# Substitutions in a minibinder against a Chloroflexota methyltransferase

The target is a methyltransferase from unclassified Chloroflexota, possibly a single domain of it.

Target sequence: MVHALKEAYRILTPNGTMMDMRPLSVDVPLEIIHTGGRDNAGMIDTSPGIEFDVAAEDAIASVLKEGLFFERNVENFDFTLFWKSIRAMQAYIEEKWKDDVIISEEVWRQAKKLLKMYRPQSKIRVGIQMKMGKYEKLG

Starting binder: RRRRIYFIFIFPGYDEYKLFRSRRFKPFPFDDEILEKIKDEIDENDDDVVFIMWDPGFYPDYLL

Folding the sequences together gives this model.
Amino acid sequence: MVHALKEAYRILTPNGTMMDMRPLSVDVPLEIIHTGGRDNAGMIDTSPGIEFDVAAEDAIASVLKEGLFFERNVENFDFTLFWKSIRAMQAYIEEKWKDDVIISEEVWRQAKKLLKMYRPQSKIRVGIQMKMGKYEKLG
Amino acid sequence: RRRRIYFIFIFPGYDEYKLFRSRRFKPFPFDDEILEKIKDEIDENDDDVVFIMWDPGFYPDYLL
């Protein structure tokens, strides 16, 4: 991690900007949206990603402490993912989130029930919390 | 001189990263907010920019 941030420092011109984005390892609801509103099927456990989050934060703190970058701004924002079916969401997780999230059988069961209840206008919704930092090269 | 835009992708495993020079990244059909953040930062800076994309497998593919 620090090697990558030092490479960013090396390739930037003076006054160049390093910007980072990371999904946060906070538990988020798996929601079913439909014409009447949205229902919570249960929580997605994002705890498998915490060690990566800590390591990312420590790497950023290290390059700030070395005086390579100045922290200009840090903000949070959300982005939203949708799937039409359990199968589509499970395929996405297997490809993209395999080691990052845990979804219990109880949550899957509830999501399946709610999707079926509100067919054909139901979808799975997940809001992902993101952290973005803006850093200026020093030197 | 023209500014340069770079992407560094940092994968789970802590020792691996990839550096790309990119003129564009593939837009996400469901992820306008990430695209807007990147575009705003490009538009606001006259100098070189490096984007650090942590755990790129967590969200839709970027193709370079």

All structures and outcomes here are model predictions, and experiments might show different effects on binding.

## F51Y and D61Y

The first mutant combines F51Y in the binder's third strand with D61Y in its C-terminal loop, and it underperforms the starting design in silico. Tyr51 rests against target Met19, as Phe51 does. Tyr61 escapes the like charge of target Glu95 but gives up the salt bridge to Lys96 and finds no steady partner. That loss may matter, though neither substitution is isolated.

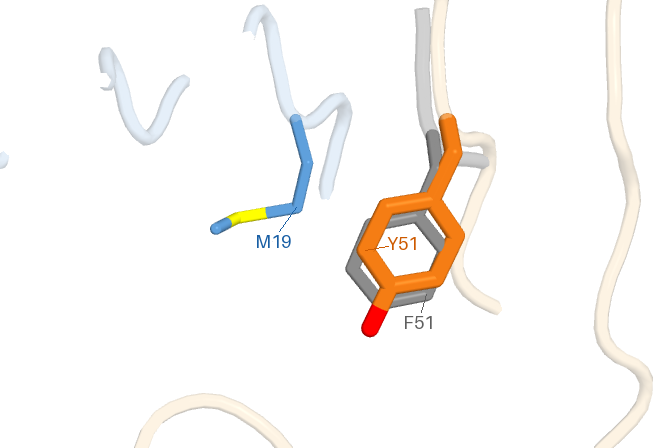
F51Y beside target Met19, with the old side chain gray, the new one orange and target residues blue. Each close-up shows one of several predicted models, with close polar atoms joined by dashes; the text follows the consensus of the predictions, so the two can differ.

## W54I

W54I, in the third strand, makes binding less likely, by the model. Binder Trp54 nestles among target residues including Met1, Leu5, Phe52 and Ile60, and hydrogen-bonds to Asp20 and the Met21 backbone. Isoleucine reaches only Met1, Arg22 and Ala56 and loses those bonds, which suggests that the site needs the broad indole ring.

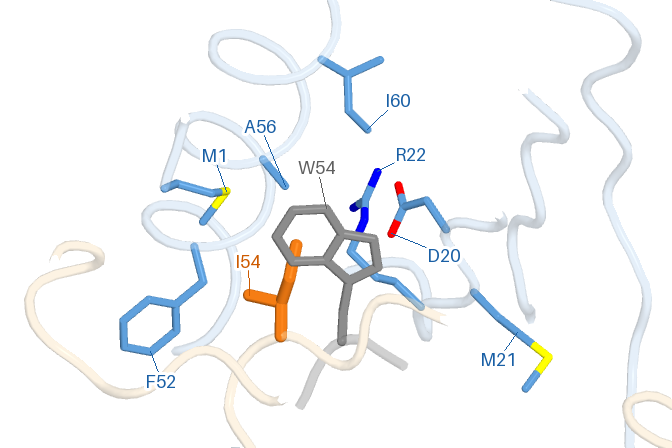
W54I among target Met1, Asp20, Met21, Arg22, Phe52, Ala56 and Ile60.

## Y6V

With Y6V in the first strand, the binder underperforms in silico. Both side chains touch target Ile11, so the local contact does not explain the drop. Valine may cover it less fully, and some distant contacts also disappear, including that of binder Asp55 with target Phe52.

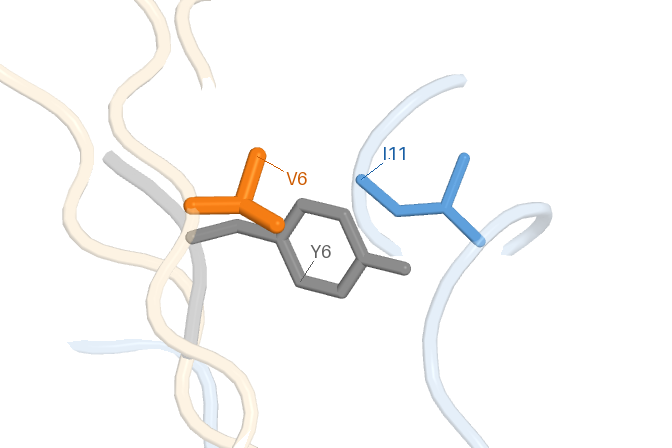
Y6V next to target Ile11.

## Y17F and W54I

Pairing Y17F in the second strand with W54I gives a mutant the model finds less likely to bind. Phe17 keeps tyrosine's contacts with target His3, Ala4 and Glu7, while Ile54 retains only Arg22 and Ala56. Since W54I underperforms alone, it could account for this result too.

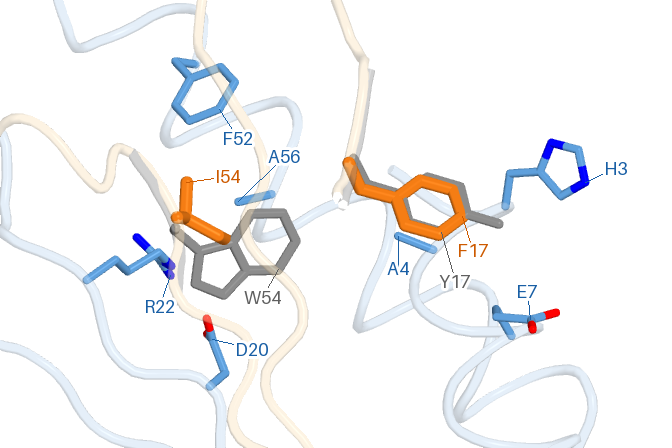
W54I and Y17F with target His3, Ala4, Glu7, Asp20, Arg22, Phe52 and Ala56.

## Y6I and F58V

Y6I in the first strand and F58V in the C-terminal loop together underperform by a wide margin in silico. In the running best, Tyr6 touches target Ile11, and Phe58 lies against target Pro23, Trp97, Asp100 and Ile128. The model cannot place the mutant reliably. Lost aromatic surface is a plausible cause, but each substitution's share is unknown.

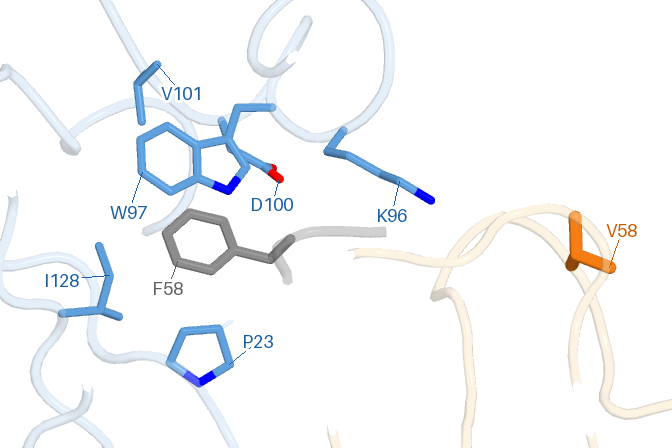
F58V laid onto the earlier design's pose, near target Pro23, Trp97, Asp100 and Ile128.

## V49N

The third-strand substitution V49N leaves the binder far less likely to bind, by the model. Val49 only grazes target Leu12 and Thr17, so its contacts hardly explain why the mutant has no dependable docked position. Valine favors strands much more than asparagine does, and it may support the binder's own fold.

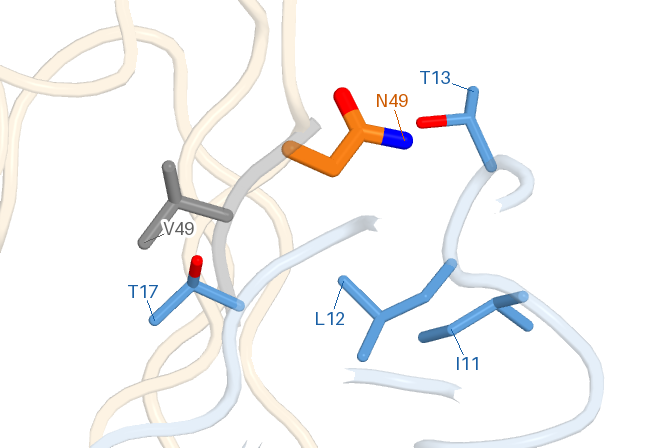
V49N near target Ile11, Leu12, Thr13 and Thr17.

## Y17K

Y17K, in the second strand, underperforms severely in silico. Binder Tyr17 lies across His3, Ala4 and Glu7 on the target's first helix. Lysine could in principle pair with Glu7, yet no credible complex emerges, suggesting that a ring suits this surface better than a flexible, charged chain.

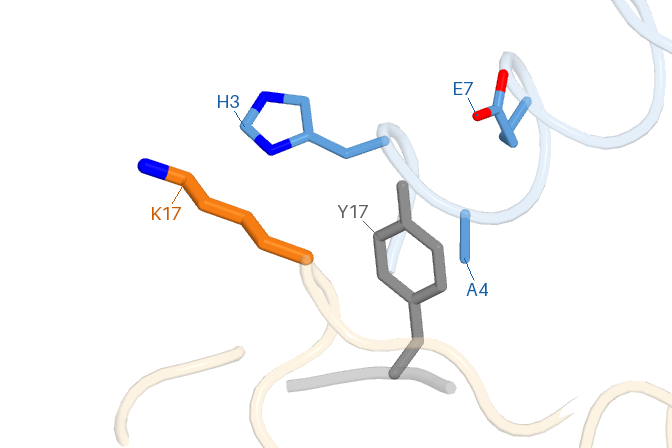
Y17K laid onto the earlier design's pose, with target His3, Ala4 and Glu7.

## D48K and V50A

By the model, the third-strand pair D48K and V50A makes binding much less likely. In the running best, these positions form backbone hydrogen bonds along the target strand carrying Thr17 and Met19. Asp48 also touches target Thr13, and Val50 meets target Ala8, Ile11 and Leu12. The mutant's placement is uncertain, perhaps because charge reversal or lost hydrophobic bulk unsettles the strand pairing. The starting design remains the running best.

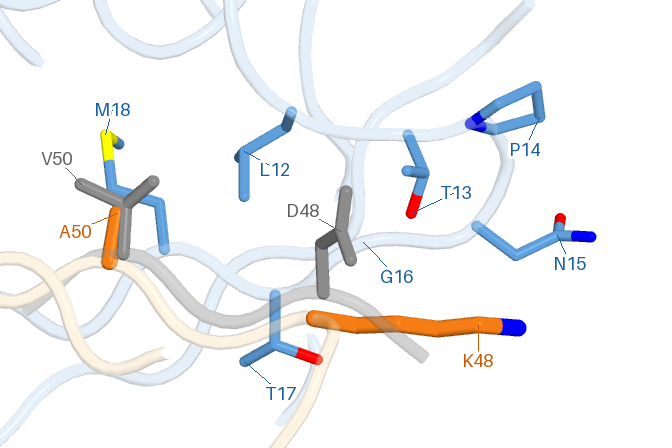
V50A and D48K beside the target segment from Leu12 to Met18.

## D55N

D55N, in the loop just after the third strand, outperforms the starting design in silico. Binder Asp55 sits near target Asp100, where the negative charges should repel. Asparagine is similar in size but neutral, and it hydrogen-bonds to Asp100 while still touching target Phe52. Trading repulsion for a bond probably explains the gain, and this mutant becomes the running best.

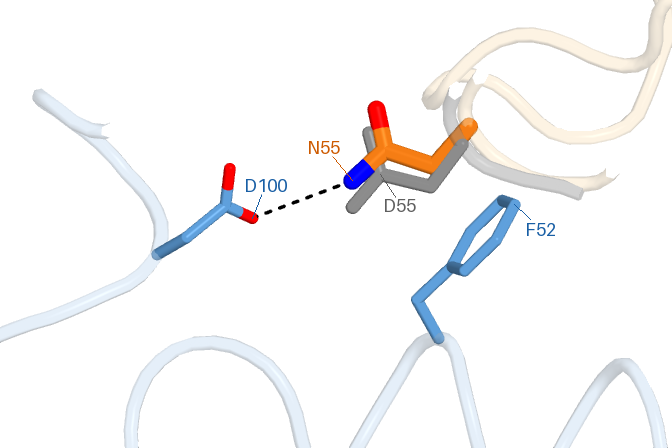
D55N with target Phe52 and Asp100.

## Y17K and D48I

Added to the new running best, Y17K in the second strand and D48I in the third greatly underperform in silico. They remove the ring lying on target Ala4 and Glu7 and the aspartate beside target Thr13, and the model settles on no clear binding mode. Y17K alone has a similar effect on the starting design, so this says little about D48I.

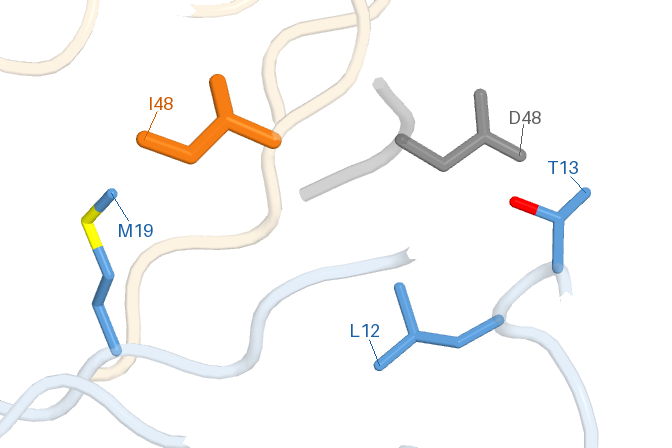
D48I laid onto the earlier design's pose, near target Leu12, Thr13 and Met19.

## P12I and G57S

The loop substitutions P12I and G57S leave predicted binding about the same. Ile12 touches target Phe52 as proline does, and Ser57, like glycine, only brushes target Lys96. Neither side chain gains a partner, which fits the flat result, and neither substitution is kept.

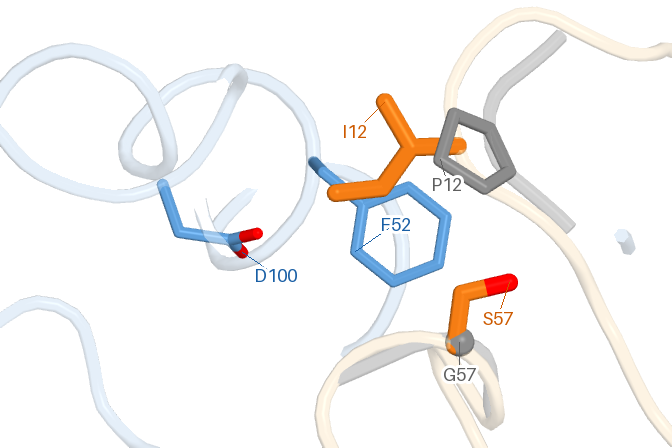
P12I and G57S with target Phe52 and Asp100.

## D61G

D61G, in the C-terminal loop, roughly matches the running best in silico and is not carried forward. Glycine loses the salt bridge to target Lys96, so that bridge appears dispensable here. This weakens the idea that its loss alone explains the F51Y and D61Y result.

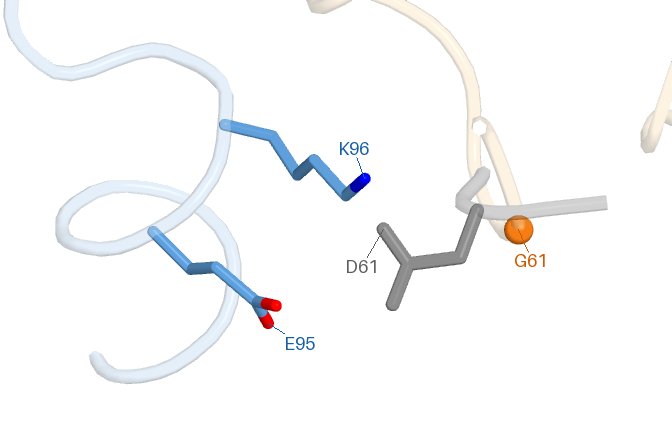
D61G near target Glu95 and Lys96.

## G13R and E41M

A mutant with G13R in the loop after the first strand and E41M in the helix is more likely to bind, by the model. Gly13 has no steady partner, whereas Arg13 leans on target Phe52 and engages Asp99 through a salt bridge and a hydrogen bond to its backbone.

Binder Glu41 forms a salt bridge with target Lys134 but lies near the like-charged Glu75. Met41 gives up the bridge, fits against target Asn73, Glu75, Met132 and Gly133, and hydrogen-bonds to Lys134 through its own backbone. Both substitutions plausibly suit acidic surroundings, though their effects cannot be separated. Both join D55N in the running best.

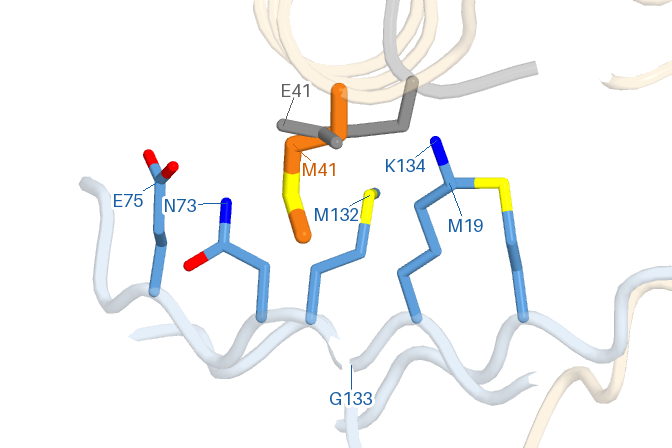
E41M, with the old binder laid onto the new pose, among target Met19, Asn73, Glu75, Met132, Gly133 and Lys134.

## E33Q

In the helix, E33Q makes no appreciable difference in silico. Gln33 still touches target Phe79 and Thr80 and bonds to the Thr80 backbone, although the bond to the threonine side chain goes. The charge seems unimportant here, and the running best keeps Glu33.

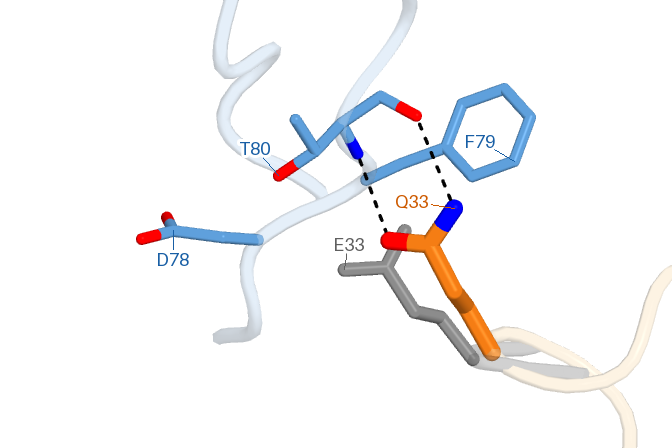
E33Q beside target Asp78, Phe79 and Thr80.

## F30M and F58Y

Together, the loop substitutions F30M and F58Y underperform in silico. Binder position 30 has no steady target contact in either form. Tyr58 keeps most of phenylalanine's partners but loses target Asp100, and binder Arg13 switches its salt bridge from target Asp99 to Asp100. The added hydroxyl may disturb this patch, or Met30 may alter the binder's internal packing.

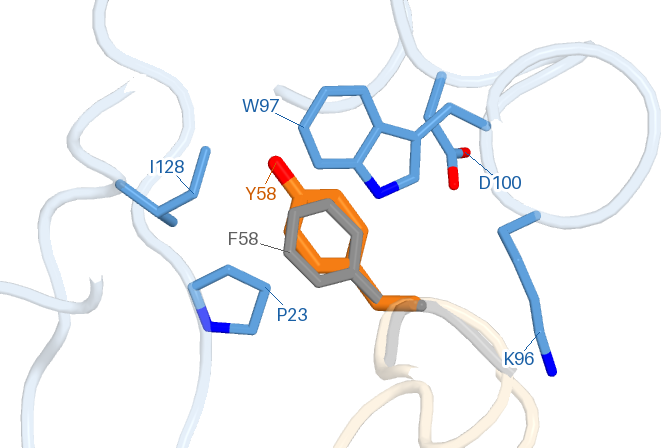
F58Y among target Pro23, Lys96, Trp97, Asp100 and Ile128.

## D31S and V49Y

With D31S before the helix and V49Y in the third strand, the model finds binding far less likely. Ser31 loses aspartate's contact with target Phe79, and nearby binder Glu33 loses contacts with target Thr80. Tyr49 makes fuller contact than valine, reaching target Thr17 and Met19. Either substitution could be responsible, but added contact at one position evidently does not guarantee a better prediction.

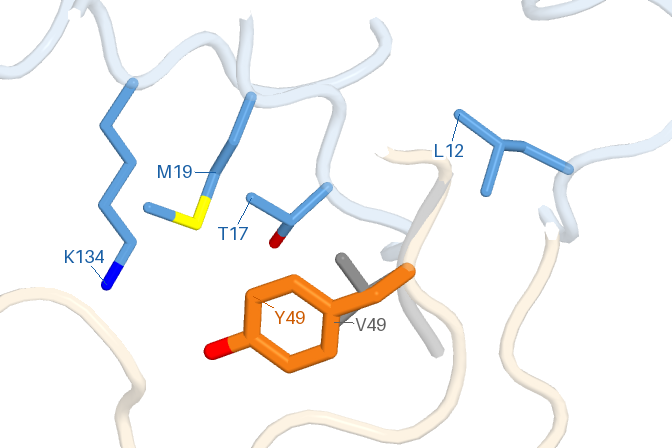
V49Y with target Leu12, Thr17, Met19 and Lys134.

## I10Y

I10Y, in the first strand, outperforms the running best in silico and is kept. Ile10 touches target Ala4, while the longer tyrosine reaches Met1 and Phe52. Binder Pro12 and Arg13 lose their respective contacts with those residues, so the ring may be taking over this hydrophobic patch and covering it better.

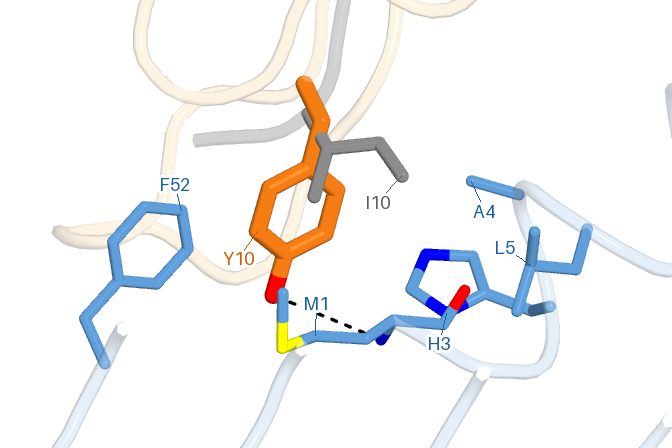
I10Y among target Met1, His3, Ala4, Leu5 and Phe52.

## The design with I10Y, G13R, E41M and D55N

The overall best carries these four substitutions and far outperforms the starting design in silico, with a confidently predicted interface.

Final binder: RRRRIYFIFYFPRYDEYKLFRSRRFKPFPFDDEILEKIKDMIDENDDDVVFIMWNPGFYPDYLL

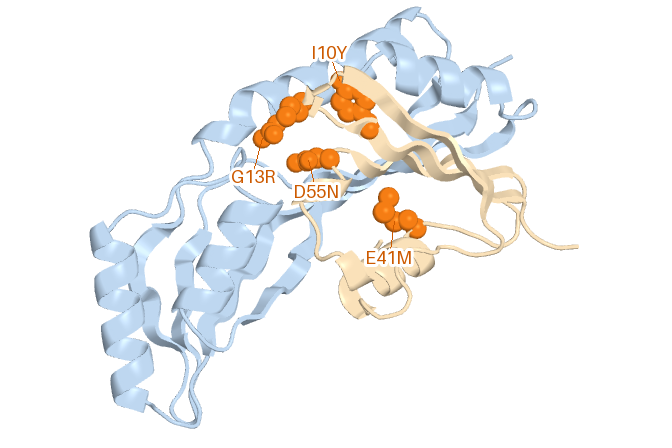
The final complex, with the target pale blue, the binder pale orange and the side chains of I10Y, G13R, E41M and D55N as orange spheres.

## What this target wants from a binder

The predictions favor a binder strand, from Asp48 to Trp54, that pairs with the target backbone from Thr17 to Met21 and presents hydrophobic Val50 and Ile52 to the target's first helix. Around it they favor aromatic side chains: Trp54 and Tyr10 near target Met1 and Phe52, Tyr17 and Tyr6 along that helix, and probably Phe58 against target Pro23 and Trp97, though position 58 is never changed alone.

Near the target's acidic residues, the model prefers neutral or positive partners. The clearest case is binder Asn55 beside target Asp100, while Arg13 by target Asp99 and Met41 by target Glu75 are supported as a pair. The charges at binder positions 33 and 61 appear optional.

The predictions argue against shrinking binder Trp54 or Tyr6, putting lysine at position 17, or leaving an acid at 55. They also favor keeping Val49, which seems to matter despite its slight contact with the target.